# A nanobody against a putative pterin-4-alpha-carbinolamine dehydratase

An arginine stood out from a helix at this site, offering a binder both a charged tip and a long hydrocarbon stem. It belonged to our target, a putative pterin-4-alpha-carbinolamine dehydratase from Gammaproteobacteria. Every structure and outcome here was predicted by a model, and none was measured in an experiment.

The target sequence: MTELAQMKCEACQADAPKVTDAELAELIRMIPDWGVEVRDGIMQLERVYKFKNFKLAMEFTNKLADLAEEEFHHPGILTEWGKVTVTWWSHSIKGLHRNDFIMAAKTDQLLD

The starting nanobody: QVQLQESGGGLVQAGGSLRLSCTTSGFTSSIGFISWFRQAPGEEREFVGRILTGDGSTRYADSVKGRFTISRDNAKNTFYLQMNSLKTEDTAVYYCAALVVALAEQYWGQGTQVTVSS

Predicted complex (target, then binder):
Amino acid sequence: MTELAQMKCEACQADAPKVTDAELAELIRMIPDWGVEVRDGIMQLERVYKFKNFKLAMEFTNKLADLAEEEFHHPGILTEWGKVTVTWWSHSIKGLHRNDFIMAAKTDQLLD
Amino acid sequence: QVQLQESGGGLVQAGGSLRLSCTTSGFTSSIGFISWFRQAPGEEREFVGRILTGDGSTRYADSVKGRFTISRDNAKNTFYLQMNSLKTEDTAVYYCAALVVALAEQYWGQGTQVTVSS
């Protein structure tokens, strides 16, 4: 199976289906450091990255912002001293799409 | 009525072991995940581990890897967190949570206190 981070995001129209229970189970195993949260009825992927200080947290944040612009798919980012909380979901469908898992995997690779 | 009920918490000396239980009831849709979280006073809730109900695969936070194990009973309505080689930093309220994917809903138990003394 090809690693998720190497996959390309697909177009996600407003009528695209959300991932099924079976798809979620398969995809989440490929990004094991990510959890699933539900906020306002919207299922989203979440990971907290820890850093030694705010400067390093901000450097990570800027790399993530560049990735999001390149892929035209954008996450939630909360940057605090020593940590960055990242959430992925697809706004057009108000839930999880396969693209969100691809982006989570690419986010992990920003740590190199 | 959906319920998650943790039990098995208590006081234990460092190096000891404890097994927590999470009993599920009242679910009409299938549970996709059971997760364990913990929260120490003044801290944010921290992920401990999860089990996928479909195939039983597990994942753990680095801080507990090799020491904690999640399992499920034969009736499949109770999930366990086996905690070995406990450290004082494992002191927290432990919560189980169930994710129901079809409903986009996450359900939480009330928590059980684990206190590890030196």

Numbered sequentially along each chain, that arginine was the target's Arg29. In the binder's CDR2 loop, Asp55 formed a salt bridge with it, Leu52 lay against the same helix, and Arg50 and Arg59 met the target loop beyond. The binder's Phe33 in CDR1, with Leu99 and Val101 in CDR3, covered a hydrophobic patch including target Leu24, Val36 and Met43.

Each mutant was compared with the best design up to that point, which we call the reference.

## 1. Arg59 to Ala, Leu99 to Trp, Val101 to Tyr

Our model suggested that Arg59 to Ala, Leu99 to Trp and Val101 to Tyr together severely hindered recognition of the target. In the reference, Arg59 rested on target Pro32, while Leu99 and Val101 shared target Met43. The mutant could not be placed reliably. Large aromatic rings may have crowded the patch, though shortening the arginine could also have mattered.

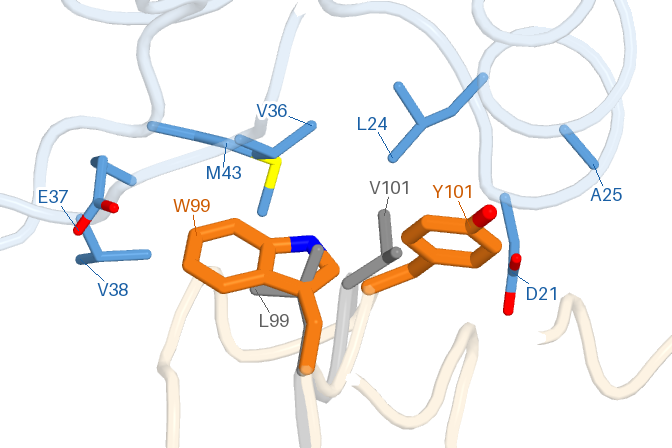
Val101 to Tyr and Leu99 to Trp are laid onto the reference pose, with old side chains gray, new ones orange, and target residues, including Leu24, Val36 and Met43, blue. Each close-up shows one of several predicted models, with close polar atoms joined by dashes; the discussion ignores those that don't recur across predictions.

## 2. Gly32 to Leu, Leu52 to Gln, Ala104 to Gly

The binder with Gly32 to Leu, Leu52 to Gln and Ala104 to Gly was predicted to fall far below the reference. Its Gly32 and Ala104 had only grazed the target, whereas Leu52 had covered target Ala25, Ile28 and Arg29. No dependable pose emerged. A polar glutamine plausibly suited that surface poorly, but its effect was not isolated.

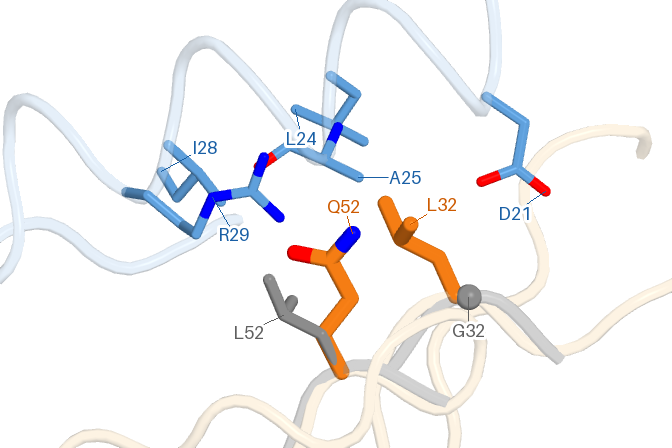
Leu52 to Gln and Gly32 to Leu are overlaid on the reference pose beside target Asp21, Ala25, Ile28 and Arg29.

## 3. Ala104 to Val

Once Ala104 to Val was introduced, the modelled binder held the target more loosely. This CDR3 alanine had lightly brushed target Val38, Gly41 and Met43, and with valine the binder's placement became uncertain. A light contact need not mean spare room: a side chain that branches close to the backbone may have fitted badly.

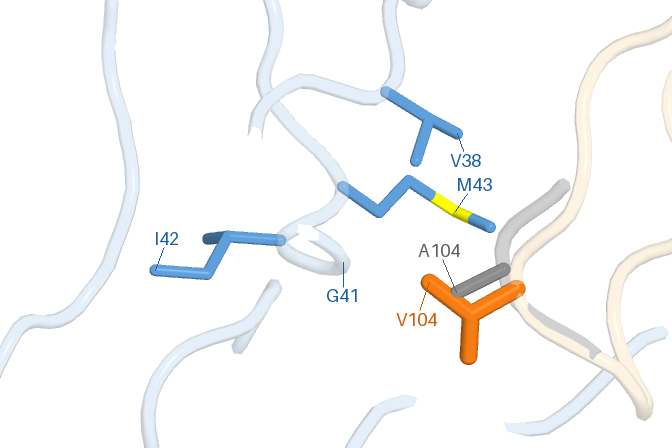
Ala104 to Val is shown with target Val38, Gly41, Ile42 and Met43.

## 4. Ser30 to Glu, Arg59 to Leu

As long as Ser30 to Glu and Arg59 to Leu were included, the binder was expected to underperform the reference. Its Ser30 had sat near target Asp21, and its Arg59 against target Pro32. Without a reliable pose, we could only infer that glutamate repelled the aspartate, or that leucine lacked arginine's reach and charge.

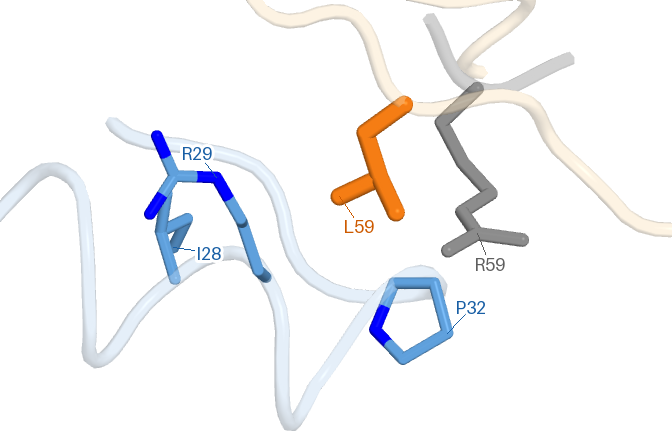
Arg59 to Leu appears beside target Ile28, Arg29 and Pro32.

## 5. Asp55 to Gly, Arg59 to Val

Next came Asp55 to Gly with Arg59 to Val. The computed verdict was a large loss. These substitutions removed the side chains that had paired with target Arg29 and leaned on target Pro32, and the model settled on no clear arrangement. Either change could have been responsible.

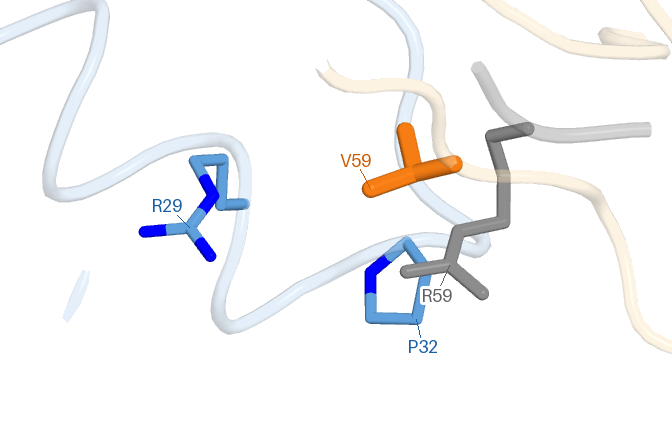
Arg59 to Val is drawn with target Arg29 and Pro32.

## 6. Gly32 to Ala, Ser57 to Phe

The Gly32 to Ala and Ser57 to Phe substitutions greatly enhanced predicted affinity. Where the binder's Ser57 had hardly reached target Arg29, phenylalanine packed against it, as an aromatic face can against arginine's stem and flat charged group. In CDR1, Ala32 skimmed target Asp21 and Leu24, and nearby Ser30 gained a hydrogen bond to that aspartate. Either substitution, or both, could have supplied the gain, and both entered the new reference.

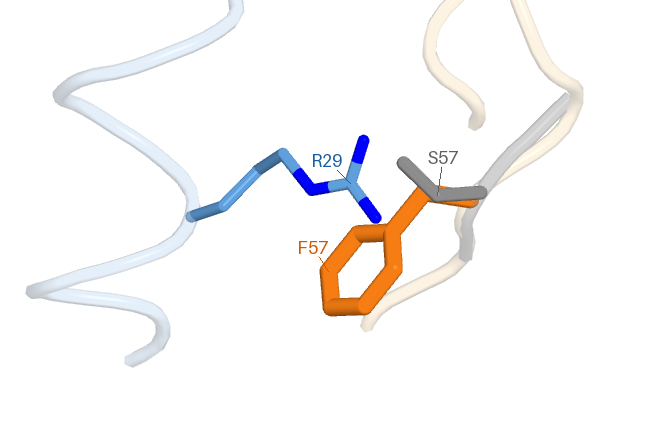
Ser57 to Phe is shown with target Arg29.

## 7. Arg50 to Phe, Asp55 to Glu

Our model suggested that Arg50 to Phe with Asp55 to Glu strongly hindered recognition. In the reference, Arg50 hydrogen-bonded to the backbone of target Pro32 and Trp34. Phenylalanine, which cannot donate such bonds, lay against target Ile28 instead. The binder's Glu55 preserved the salt bridge to target Arg29, but its Asp62 came near the like-charged target Asp33. The missing backbone bonds seemed a likely part of the cost.

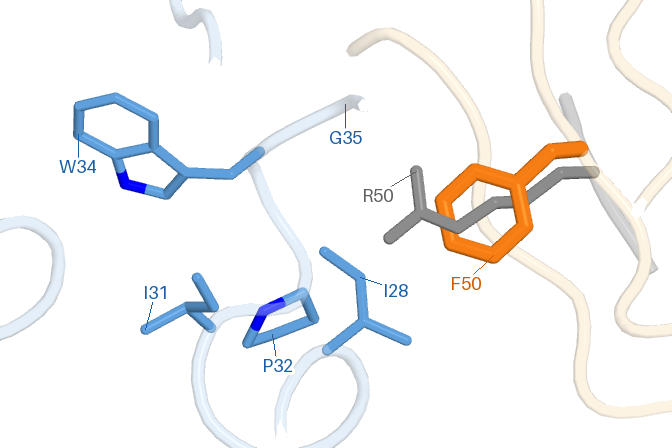
Arg50 to Phe appears with target Ile28, Pro32 and Trp34.

## 8. Asp55 to Gln

The binder with Asp55 to Gln roughly matched the reference in predicted binding. The salt bridge to target Arg29 gave way to a glancing contact. Exposed charge pairs often contribute little because water competes for both partners, which may have applied here. The reference kept its aspartate.

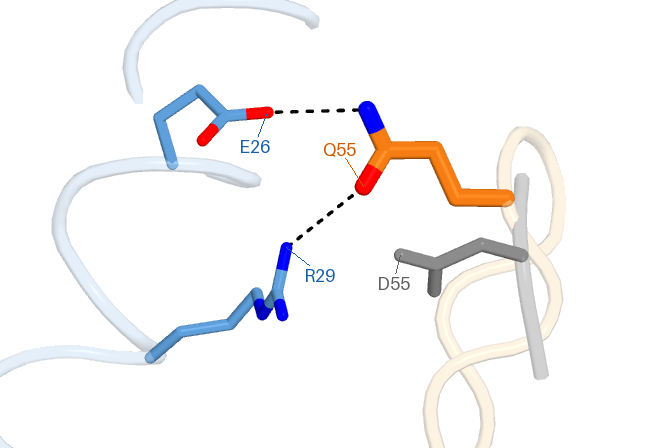
Asp55 to Gln is drawn beside target Glu26 and Arg29.

## 9. Arg50 to Phe

Once Arg50 to Phe was made alone, the binder was predicted to bind more loosely. It again traded backbone hydrogen bonds for contact with target Ile28. Its Leu52 also left target Ile28 and Arg29, and its Arg59 lost a salt bridge to target Asp33, so Arg50 appeared to steady its neighbours. The drop was smaller than in mutant 7, suggesting that Glu55 had added a cost there.

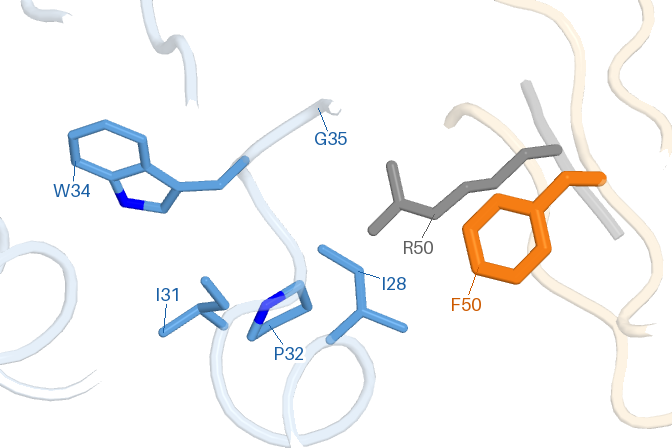
Arg50 to Phe is shown among target Ile28, Ile31, Pro32 and Trp34.

## 10. Gly54 to Ile

With Gly54 to Ile included, the binder was expected to outbind the reference. This CDR2 glycine had made no lasting contact, and isoleucine just reached target Ala25, while binder Leu52 slipped off target Arg29. Those contacts did not readily explain the gain, although extra hydrophobic surface beside the helix may have helped. Ile54 was carried forward.

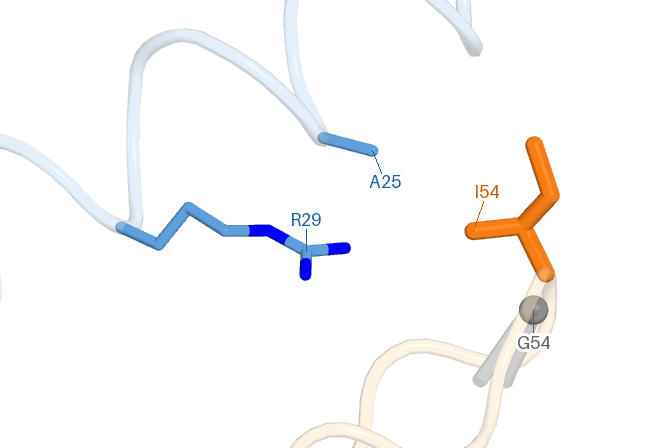
Gly54 to Ile appears beside target Ala25 and Arg29.

## 11. Leu99 to Trp

Leu99 to Trp was then assessed alone. The predicted verdict was a heavy loss. Leucine had fitted against target Val36 and Met43, and tryptophan left no trustworthy pose. Since both are hydrophobic, size or shape was the likelier problem. The same substitution may have contributed to the decline of mutant 1.

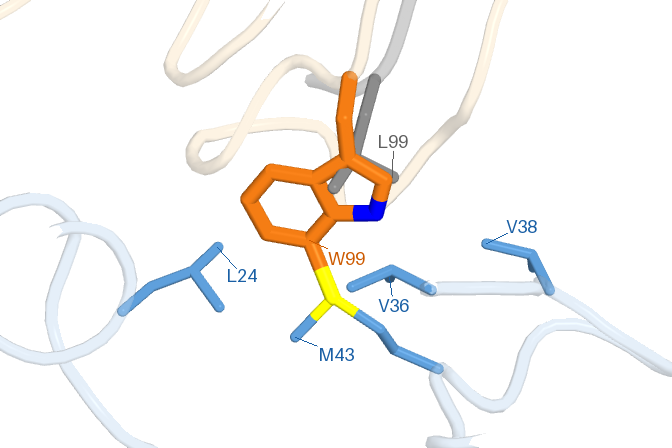
Leu99 to Trp is drawn with target Leu24, Val36, Val38 and Met43.

## 12. Arg50 to Pro

The Arg50 to Pro substitution sharply reduced computed affinity. The hydrogen bonds to the backbone of target Pro32 and Trp34 disappeared, and proline made no consistent contact in return. Its ring may also have distorted the binder strand leading into CDR2.

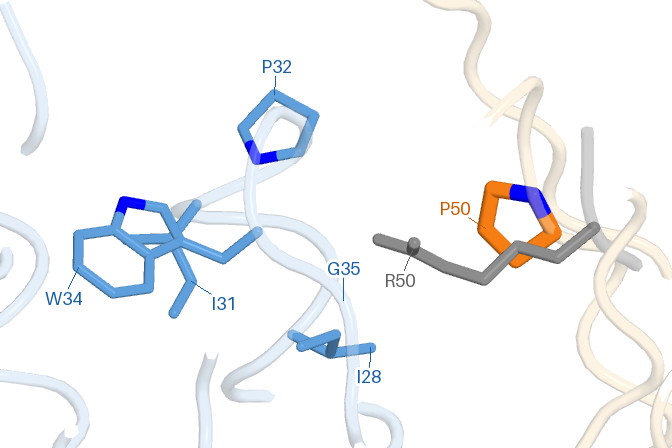
Arg50 to Pro is shown with target Ile28, Pro32 and Trp34.

## 13. Ser30 to Phe, Arg59 to Asn, Val101 to Ile

Our model suggested that Ser30 to Phe, Arg59 to Asn and Val101 to Ile hindered recognition. The binder's Phe30 touched target Asp21 without serine's hydrogen bond. Its Asn59 stayed against target Pro32 but lost both the bond to that backbone and the salt bridge to target Asp33, and its Arg50 also let go of Pro32. Binder Ile101 still met target Asp21 and Met43. The loss therefore probably reflected the missing polar contacts.

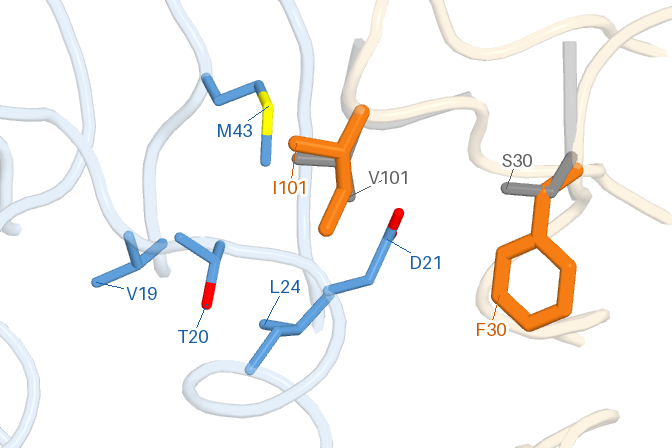
Val101 to Ile and Ser30 to Phe appear with target Thr20, Asp21, Leu24 and Met43.

## 14. Asp55 to Tyr, Phe57 to Asp, Ala104 to Phe

The binder with Asp55 to Tyr, Phe57 to Asp and Ala104 to Phe was predicted to underperform the reference by a wide margin. The salt bridge to target Arg29 moved from binder position 55 to 57, while the tyrosine spread over target Ala25, Glu26 and Arg29. Binder Phe104 kept alanine's contact with target Met43 and added Lys18. These contacts gave no obvious explanation, but losing the ring at 57 or adding bulk at 104 could have been costly.

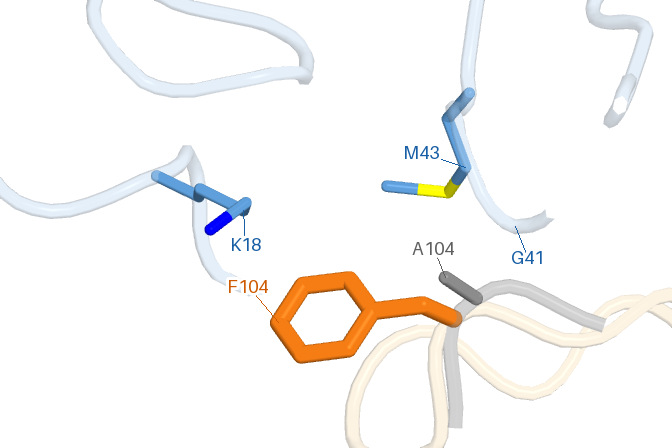
Ala104 to Phe is drawn beside target Lys18, Gly41 and Met43.

## 15. Phe33 to Ile, Leu52 to Ile, Glu105 to Arg

Once Phe33 to Ile, Leu52 to Ile and Glu105 to Arg were introduced, the modelled binder held the target more tightly. Its Ile52 reached target Arg29 as well as Ala25 and Ile28, and its Ile54 settled onto target Asp21 and Ala22. Binder Ile33 kept target Leu24 but gave up Val36, while position 105 still only grazed target Val38. A closer fit along the helix was a plausible cause, though no substitution was isolated. All three joined the reference.

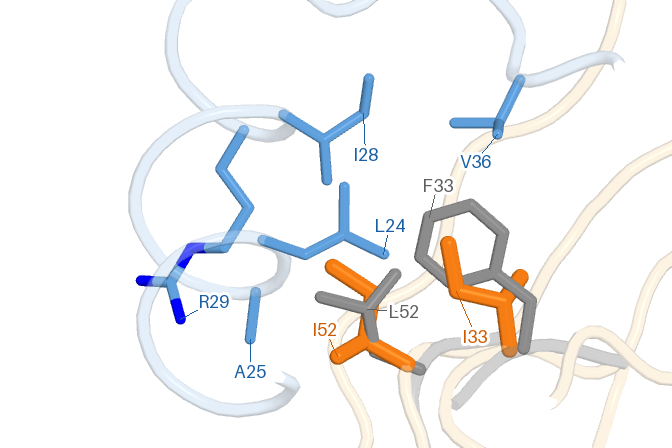
Leu52 to Ile and Phe33 to Ile are shown with target Leu24, Ala25, Ile28, Arg29 and Val36.

## 16. Arg50 to Ser, Arg59 to Phe

As long as it carried Arg50 to Ser and Arg59 to Phe, the binder was expected to trail far behind the reference. Serine found no stable partner, and phenylalanine lay on target Ile28 and Pro32, so the arginines' polar links to the target loop were gone. The binder shifted, and new framework salt bridges to target Glu37 and Lys50 apparently could not compensate.

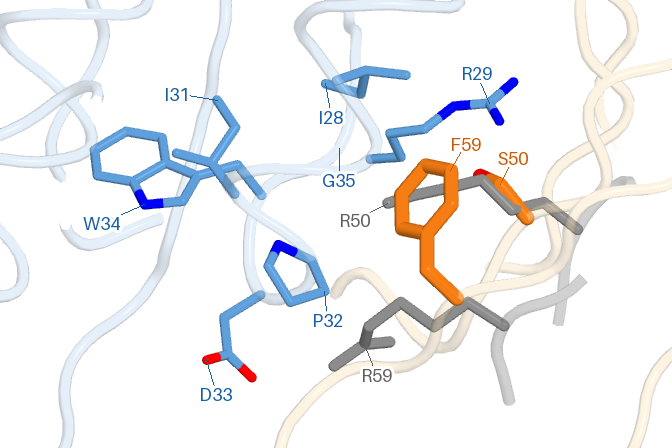
Arg59 to Phe and Arg50 to Ser appear with target Ile28, Pro32, Asp33 and Trp34.

## 17. Arg50 to Trp, Phe57 to Asp, Ala102 to His

For Arg50 to Trp, Phe57 to Asp and Ala102 to His, the computed verdict was a large loss. Tryptophan merely brushed target Ile28 and Arg29, forfeiting arginine's backbone bonds. The binder's Asp57 added a salt bridge to target Arg29, but its Ile52 and Ile54 lost some helix packing. Histidine, like alanine, scarcely met target Asp21. The changes in CDR2 thus seemed the likelier causes.

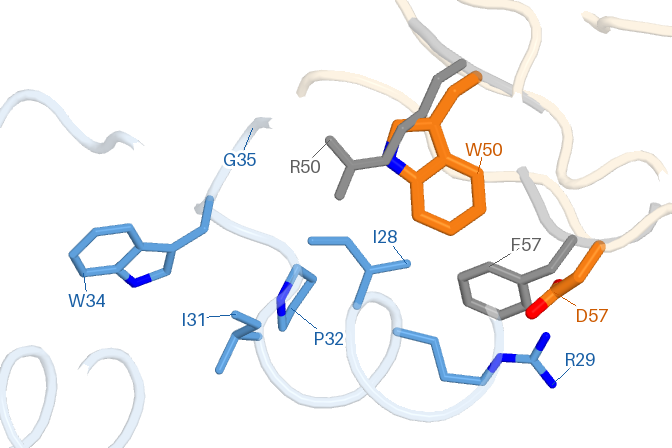
Arg50 to Trp and Phe57 to Asp are drawn with target Ile28, Arg29, Pro32 and Trp34.

## 18. Gly56 to Asp, Ala102 to Ser, Arg105 to Lys

The Gly56 to Asp, Ala102 to Ser and Arg105 to Lys substitutions were about neutral for predicted affinity. Binder position 56 remained without a regular partner, while 102 and 105 stayed at the fringes of target Asp21 and Val38, respectively. Their peripheral location probably explained the tolerance, although binder Ile52 lost some packing. The reference was retained.

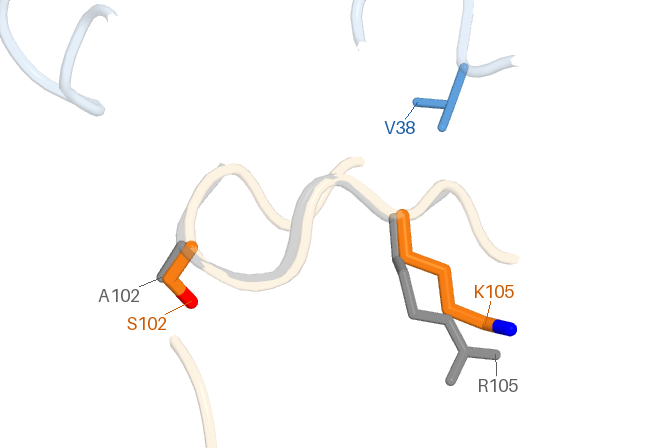
Ala102 to Ser and Arg105 to Lys are shown with target Val38.

## What this target wants from a binder

The best design overall was mutant 15, with predicted binding far better than the starting nanobody's. It carried Gly32 to Ala, Phe33 to Ile, Leu52 to Ile, Gly54 to Ile, Ser57 to Phe and Glu105 to Arg, and its interface was modelled with confidence.

Its sequence: QVQLQESGGGLVQAGGSLRLSCTTSGFTSSIAIISWFRQAPGEEREFVGRIITIDGFTRYADSVKGRFTISRDNAKNTFYLQMNSLKTEDTAVYYCAALVVALARQYWGQGTQVTVSS

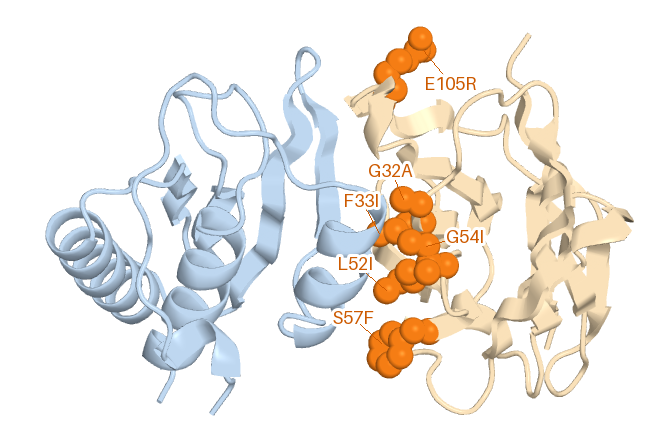
The whole final complex is shown with the target pale blue, the binder pale orange, and side chains that differ from the start as orange spheres.

At the target loop, the predictions favored arginine at binder position 50, hydrogen-bonding to the backbone of target Pro32 and Trp34. They also favored arginine at 59, engaging target Pro32 and Asp33, although that position was never changed alone.

Along the target helix, they favored isoleucine at binder positions 33, 52 and 54, alanine at 32, and phenylalanine at 57 against target Arg29. Of these, only Ile54 was tested by itself. The binder's Ser30 supplied a hydrogen bond to target Asp21, and its framework Glu44, never varied, paired with target Lys83. The salt bridge from binder Asp55 appeared dispensable, at least with glutamine in its place.

Over target Val36 and Met43, the predictions favored modest aliphatic side chains in CDR3: Leu99, Val101 and Ala104. They argued against tryptophan at 99, extra bulk at 104, and giving up the arginines' polar contacts with the target loop in exchange for hydrophobic packing.